Q: A phenylalanine on a loop sits amid the site in question, on a DUF1573 domain-containing protein from Rikenellaceae. The binder is a 78-residue helical miniprotein.

Target: MRAMLATAAILPAYSMNITAQETAAPQRQKYKELTFPKTVHDFGTFSEASGPKTCTFIYKNETDIPIFIHTVATSCGCMTTEWSKKPLKPGETGEIKVTFANDSGAMIMDKSITVYMSSRVKPTILRLKGIIVKAE

Starting binder: PSLEQVLYVLEKAEKMDWSEESWEIILEWLYRMTKEGKIDLSNKRIRRHVRRILRKVEKFPSLREYVRELRELLREAQ

Modelled complex:
């Protein structure tokens, strides 16, 4: 009576509980993100008269879920961005094309781009840097 | 994918105004993951988002099969 109670109750209960716990495992990492190999683009030194400057930030979906970028915000209206709002399948790549207008004169440029994606609330920050000199 | 990751993807997707090609990516993923047992449609929050997405995309003829199959899976999970 005692041996049957202790042995039978423990082993079957563990198997059933382990299965249920595995299906509800809450300890997995909750947030995934697109991988940007490069998050800073430095244009170097250029003239205020040299016209618009462009660059591209490439990203890859190295996760197991589809991810899309739903919002890209810039720190000033001096920049425009172009990206596809379409979901990116696992393993696929995409790009954000950025154009800096270069129409506000000489400055030390350090501008931010805020990327919001479907896989997490926390955004990814990209930066454009450069030194804009006066036209001679 | 975790429950919270699935919910966040679906929540953001339901607000998008995509072509049927883009919606197919989400529906194909949702269907495959559900059939593989990795998404649990017995969860009421997941079902709510899925139903809203299906109502939004049912107008697209190319997605008719996915919509039908996912609605059947929703009924089975009810």

How do they meet?

A: Every structure and binding effect here is a computer prediction, not a measurement. That phenylalanine, target Phe68, touches binder Lys12, Ala13, Met16 and Trp18, while the binder's second helix covers target Pro66 and Pro87. Each trial mutates the incumbent, the best binder so far.

Q: Binder Ile25, in helix 2, rests on target Pro66, Pro87 and Lys89. Is I25V expected to enhance or reduce affinity?

A: It is expected to do neither, so the incumbent stays. Valine reaches the same residues, which suggests the missing methyl group is dispensable.

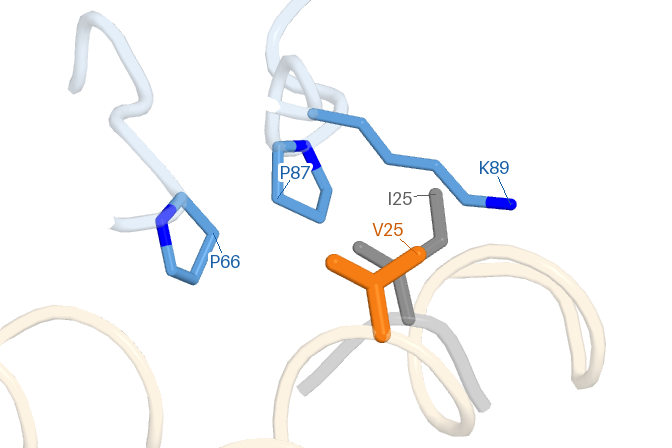
I25V, with the old side chain gray, the new one orange, and target Pro66, Pro87 and Lys89 blue. Only one of the repeated predictions is pictured each time, with dashes for its possible hydrogen bonds; a bond that most other predictions lack is treated as absent in the text.

Q: I25T changes that same isoleucine, alongside E36R and V50A, which lack steady target contacts. Before I order this variant, does it hurt binding?

A: Yes, predicted binding suffers. Threonine keeps target Pro87 and Lys89 but loses Pro66. A hydroxyl may suit this proline patch poorly, though the other mutations could contribute.

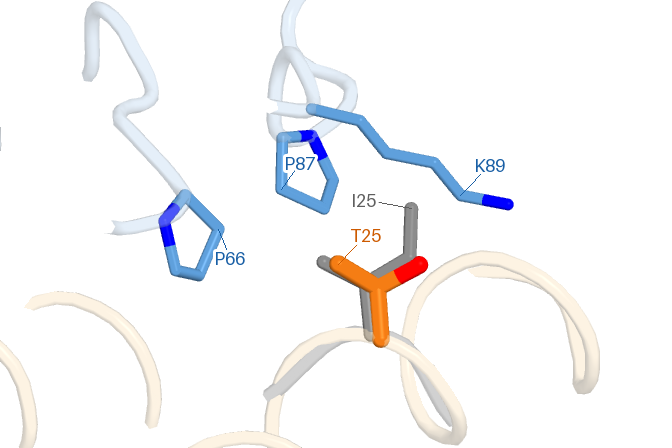
I25T beside target Pro66, Pro87 and Lys89.

Q: Binder Gln5 grazes target Lys32, and the loop residue Met16 lies against target Phe68, His70 and Lys85. Does a variant with Q5E, M16L and I25M outperform the incumbent?

A: No, it is predicted to underperform badly. No reliable bound arrangement emerges, so contacts cannot tell us which mutation is responsible.

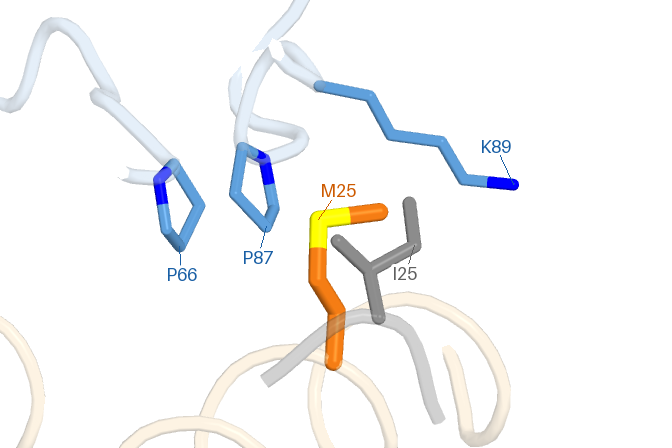
I25M with target Pro66, Pro87 and Lys89.

Q: Binder Glu4 has no steady partner, and Ser22 touches target Pro87. Do E4K, M16P and S22D bring about stronger binding?

A: No, computed binding weakens. Asp22 touches target Lys86 as well as Pro87, but Pro16 only brushes target Phe68. Losing methionine's reach is one plausible cause.

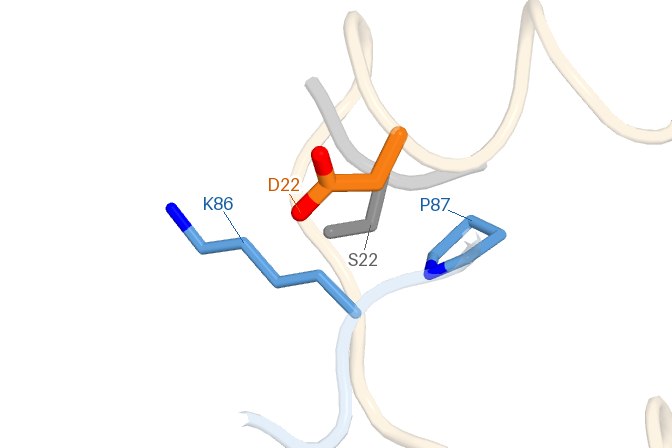
S22D near target Lys86 and Pro87.

Q: Binder Trp29 covers target Ile65 and Pro66. Would W29M, with Q5H and M16F, strengthen the grip?

A: No, the modelled grip is far weaker. The binder shifts: His5 hydrogen-bonds to the backbone of target Ser118, Phe16 loses target Lys85, and Met29 trades target Ile65 for Phe68. Binder Trp18 also loses its hydrogen bond to the target's Lys85 backbone. The new contacts apparently cannot replace the old.

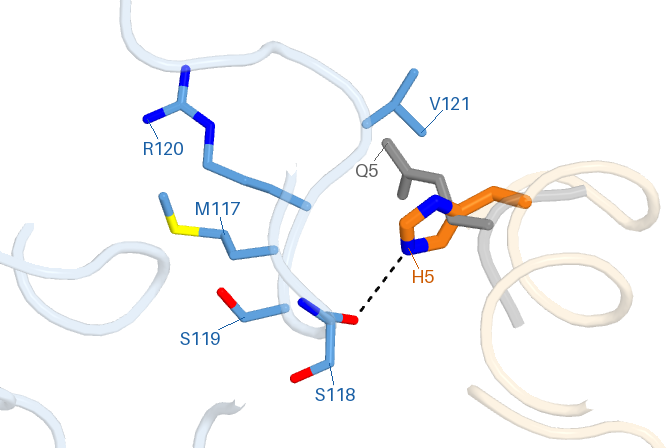
Q5H beside target Met117 through Val121.

Q: Pro1, at the binder's tip, has no lasting target contact. Is P1M expected to raise or lower affinity?

A: It is expected to raise it greatly, and this variant becomes the incumbent. The binder repositions, yet Met1 finds no steady partner in this model, so its contacts leave the gain unexplained.

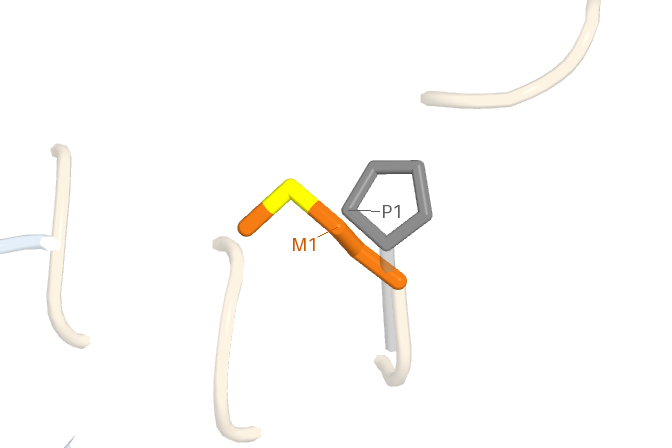
P1M, with no target residue close enough to draw.

Q: Binder Trp18 touches target Phe68, Lys85, Lys86 and Pro87 and makes that backbone hydrogen bond. Binder Glu28 has no partner, and Arg32 grazes target Asp64. Before I order W18Y, E28D and R32V together, do they hurt binding?

A: Yes, predicted binding suffers severely, and the binder has no dependable placement. Tyrosine may fail to reproduce the indole's shape and hydrogen bond, but that mutation is not isolated.

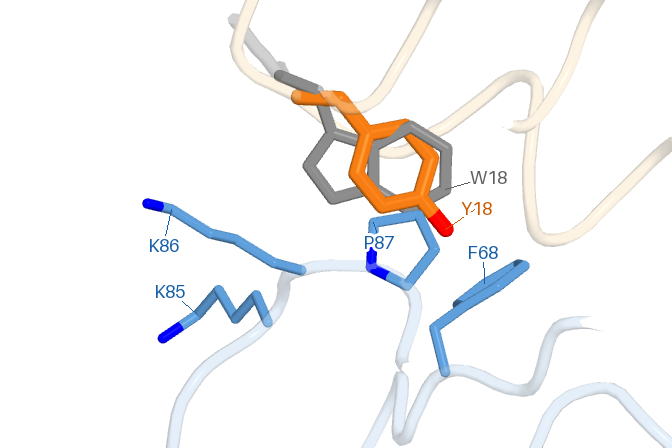
W18Y overlaid on the earlier pose, with target Phe68, Lys85, Lys86 and Pro87.

Q: Binder Lys35, in helix 2, makes no steady target contact. Does K35R outperform the incumbent?

A: No, they are predicted to perform alike. The pose moves, but arginine keeps the charge and likewise stays off the target.

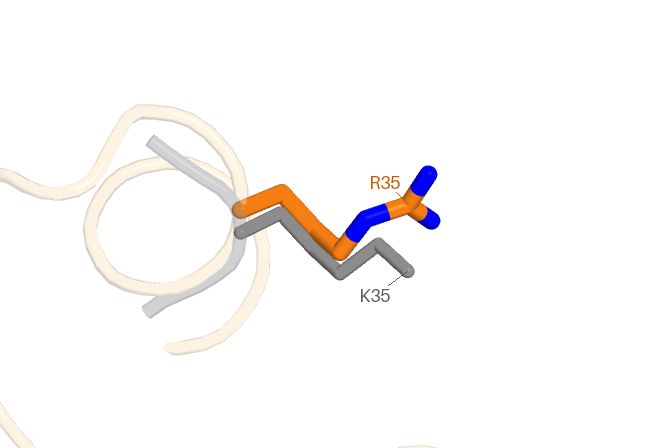
K35R, with no target residue nearby.

Q: Binder Glu65, in helix 4, is also outside the interface. Does E65R bring about stronger binding?

A: No, computed binding matches the incumbent's despite a shifted pose. Arginine finds no partner either, probably why the charge reversal is tolerated.

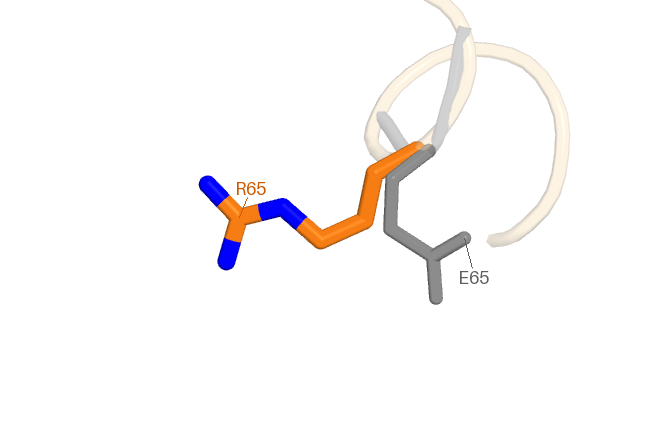
E65R, with no target residue in range.

Q: Would E72K, at another noncontacting position in helix 4, tighten the grip?

A: No, predicted binding stays roughly where it was, and the lysine remains clear of the target. The incumbent still carries only P1M.

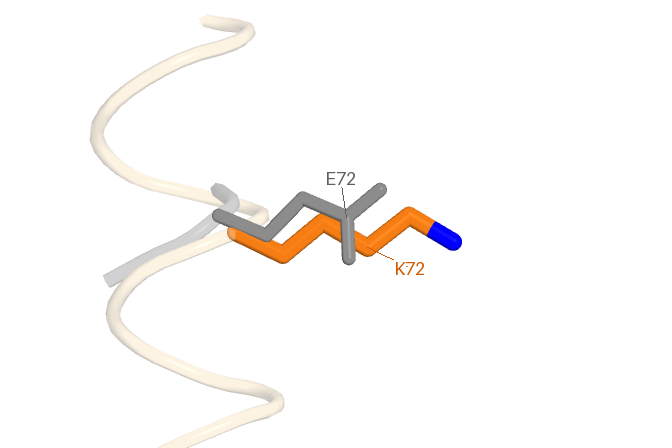
E72K, with no target residue close by.

Q: Binder Met16 now touches target Phe68 and His70, while Ser62 and Leu63 in helix 4 sit off the interface. Are M16L, S62P and L63E expected to enhance or reduce affinity?

A: They are expected to reduce it sharply. Leu16 keeps only target Phe68. As the binder shifts, its Ala13 leaves that ring, and its Tyr8 and Trp18 lose hydrogen bonds to target His70 and Lys85. Branched leucine may fit poorly, or proline and glutamate may disturb helix 4.

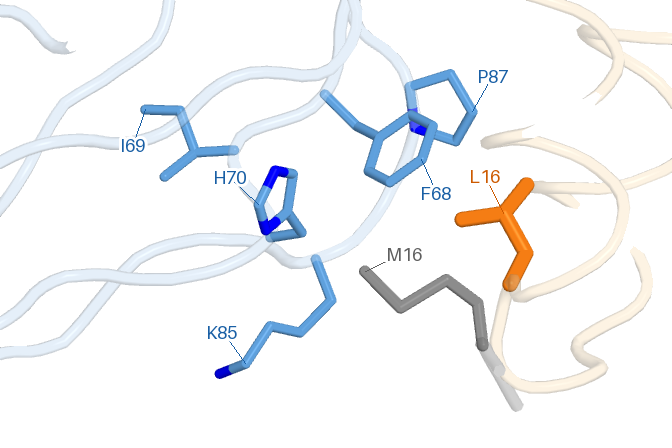
M16L among target Phe68, His70, Lys85 and Pro87.

Q: Besides bonding to target His70, binder Tyr8 lies against target Ser118, Arg120 and Val121. Before Y8D, R32E and S62E go on the order sheet, do they hurt binding?

A: Yes, modelled binding suffers. Asp8 forms a salt bridge with target Arg120 but gives up tyrosine's other partners, and neither new glutamate engages. A charge pair may be poor compensation for the ring.

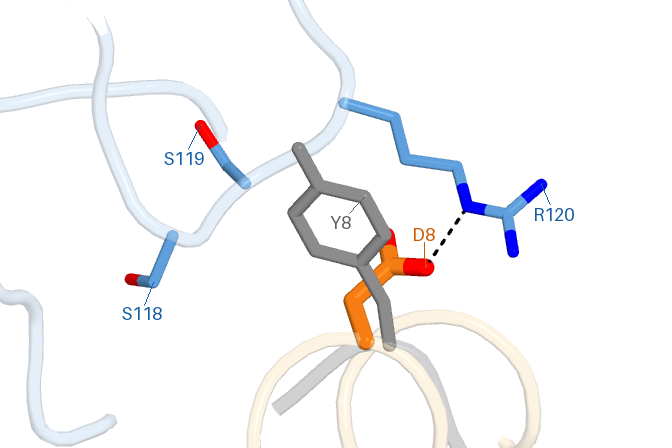
Y8D beside target Ser118, Ser119 and Arg120.

Q: Binder Val9 skims target Phe68 and Ser118, and binder Tyr66 has no target partner. Does V9I with Y66R and the loop mutation M16D outperform the incumbent?

A: No, it is predicted to fall far short. Ile9 settles against target Phe68, His70 and Ser118, but Asp16 disengages and binder Tyr8 is displaced. A short, charged side chain probably cannot replace methionine against aromatic rings, though the other mutations may matter too.

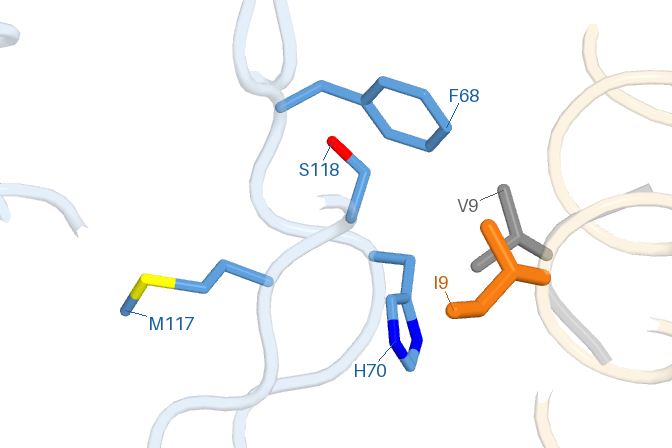
V9I with target Phe68, His70, Met117 and Ser118.

Q: Binder Met1 and Glu72 lack steady contacts, and Arg32 only brushes target Asp64. Do M1P, R32E and E72K bring about stronger binding?

A: No, computed binding weakens greatly. The pose changes, and none of the new residues engages the target. Undoing P1M is a natural suspect, since E72K alone is neutral, but R32E cannot be excluded.

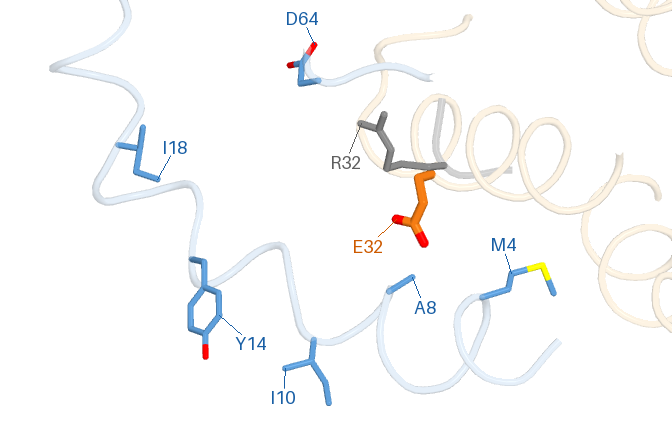
R32E with target Ile10, Tyr14, Ile18 and Asp64.

Q: Would Y8T, replacing the tyrosine that bonds to target His70, strengthen the grip alongside the noncontacting E36V and R64D?

A: No, the predicted grip is much weaker. Thr8 hardly reaches target Ser118 and Arg120, and the hydrogen bond is gone. This again suggests a need for the long aromatic side chain, without isolating it.

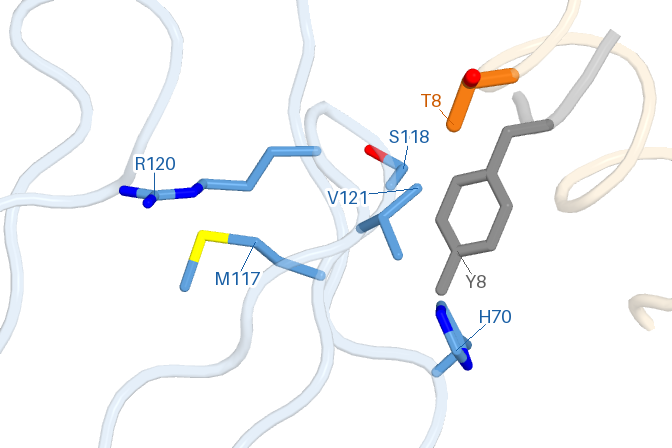
Y8T near target His70, Ser118, Arg120 and Val121.

Q: Binder Ala13, in helix 1, sits against target Phe68. Is A13V expected to enhance or reduce affinity?

A: It is expected to reduce it drastically, leaving no trustworthy bound pose. The likely reason is crowding, with no room against the ring for valine's extra methyl groups.

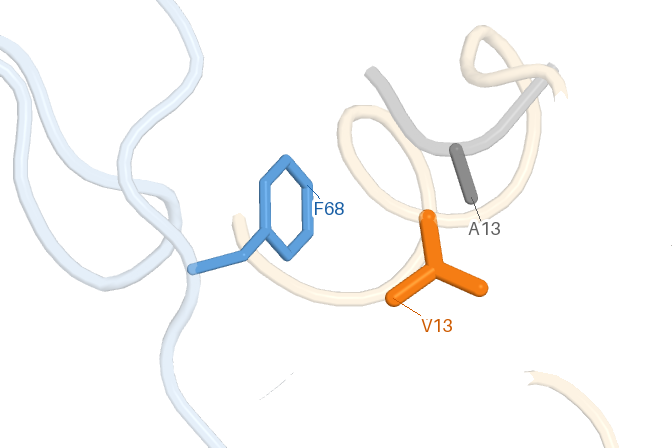
A13V beside target Phe68.

Q: R32W replaces only the binder arginine that skims target Asp64. Before I order it, does it hurt binding?

A: Yes, predicted binding suffers heavily. Trp32 meets target Leu11, the binder moves, and its Trp29 loses target Ile65. The new ring may draw the binder out of a better position.

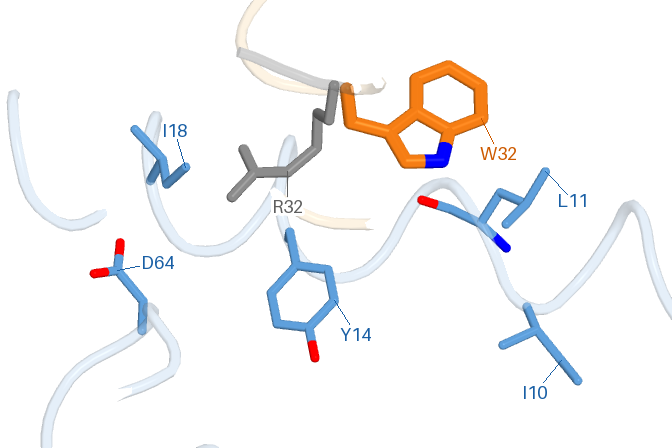
R32W with target Ile10, Leu11, Tyr14 and Asp64.

Q: Binder Val9 lightly touches target Phe68 and Ser118, Ser22 rests on target Pro87, and Lys35 is unpartnered. Does the V9Y, S22G and K35R variant outperform the incumbent?

A: Yes, it is predicted to outperform, and becomes the incumbent. Tyr9 lies against target Pro66, Phe68 and Ser118 and hydrogen-bonds to the Pro66 backbone. Gly22 makes only glancing contact, Arg35 makes none, and binder Glu21 gains a salt bridge to target Lys86 in the shifted pose. Tyrosine plausibly fills space that valine leaves empty, but the credit cannot be divided.

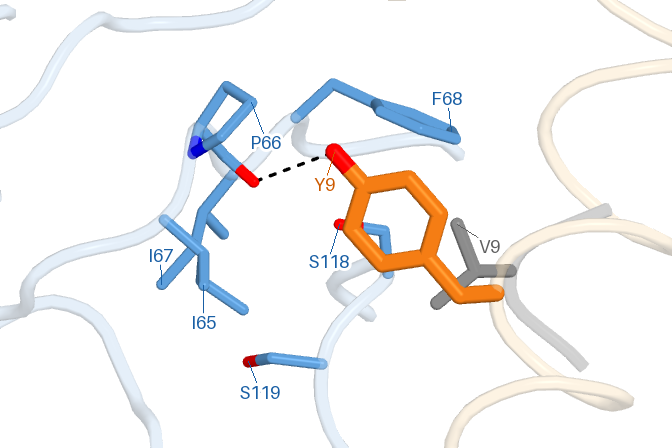
V9Y among target Ile65, Pro66, Phe68 and Ser118.

Q: Does E21T, replacing the glutamate in that salt bridge, bring about stronger binding?

A: No, computed binding is about the same, so Glu21 stays. Threonine hydrogen-bonds to target Lys86, suggesting that a neutral polar contact serves as well.

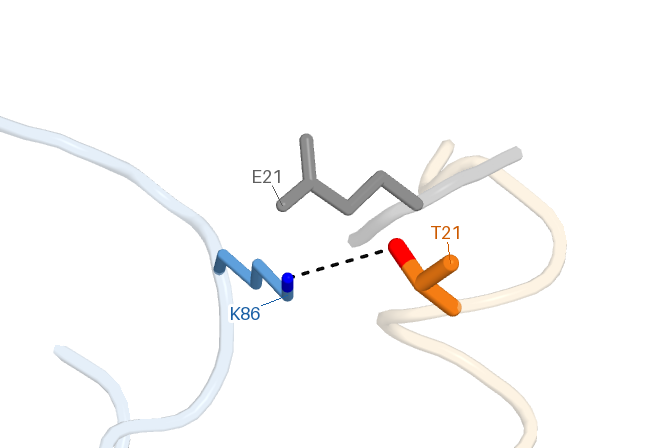
E21T beside target Lys86.

Q: Which design comes out best overall?

A: The one carrying P1M, V9Y, S22G and K35R. It is predicted to bind far better than the start, with a confidently modelled interface.

Final binder: MSLEQVLYYLEKAEKMDWSEEGWEIILEWLYRMTREGKIDLSNKRIRRHVRRILRKVEKFPSLREYVRELRELLREAQ

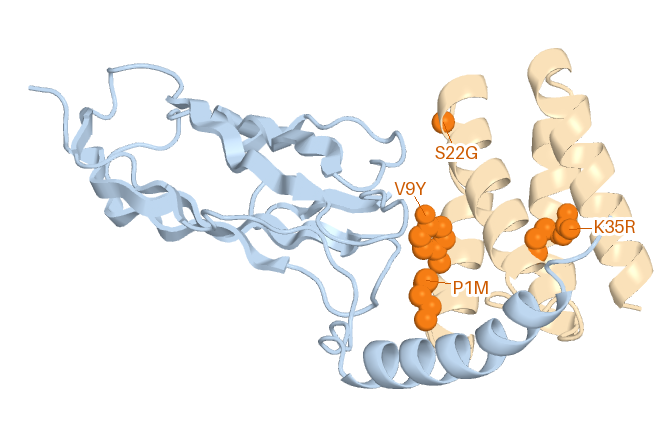
The final complex, with the target pale blue, the binder pale orange, and side chains that differ from the start as orange spheres.

Q: So what does this target want from a binder?

A: The predictions favor enclosing target Phe68 with a small Ala13, a flexible Met16, and binder Tyr9, Lys12, Trp18 and Ile26. They favor aromatics that also hydrogen-bond: binder Tyr8 to target His70, and Tyr9 and Trp18 to the target backbone at Pro66 and Lys85. Nonpolar side chains cover the target's prolines, with isoleucine or valine at binder position 25 and tryptophan at 29, while glutamate or threonine at 21 serves target Lys86. Methionine is preferred to proline at position 1, and in the final model it touches target Lys32 and Ile65.

The clearest things to avoid are valine at 13 and tryptophan at 32. Replacing binder Tyr8, Met16, Trp18 or Trp29 also looks unfavorable, although that evidence comes only from combined mutations. Charge reversals at the distant binder positions 65 and 72 bring no predicted gain.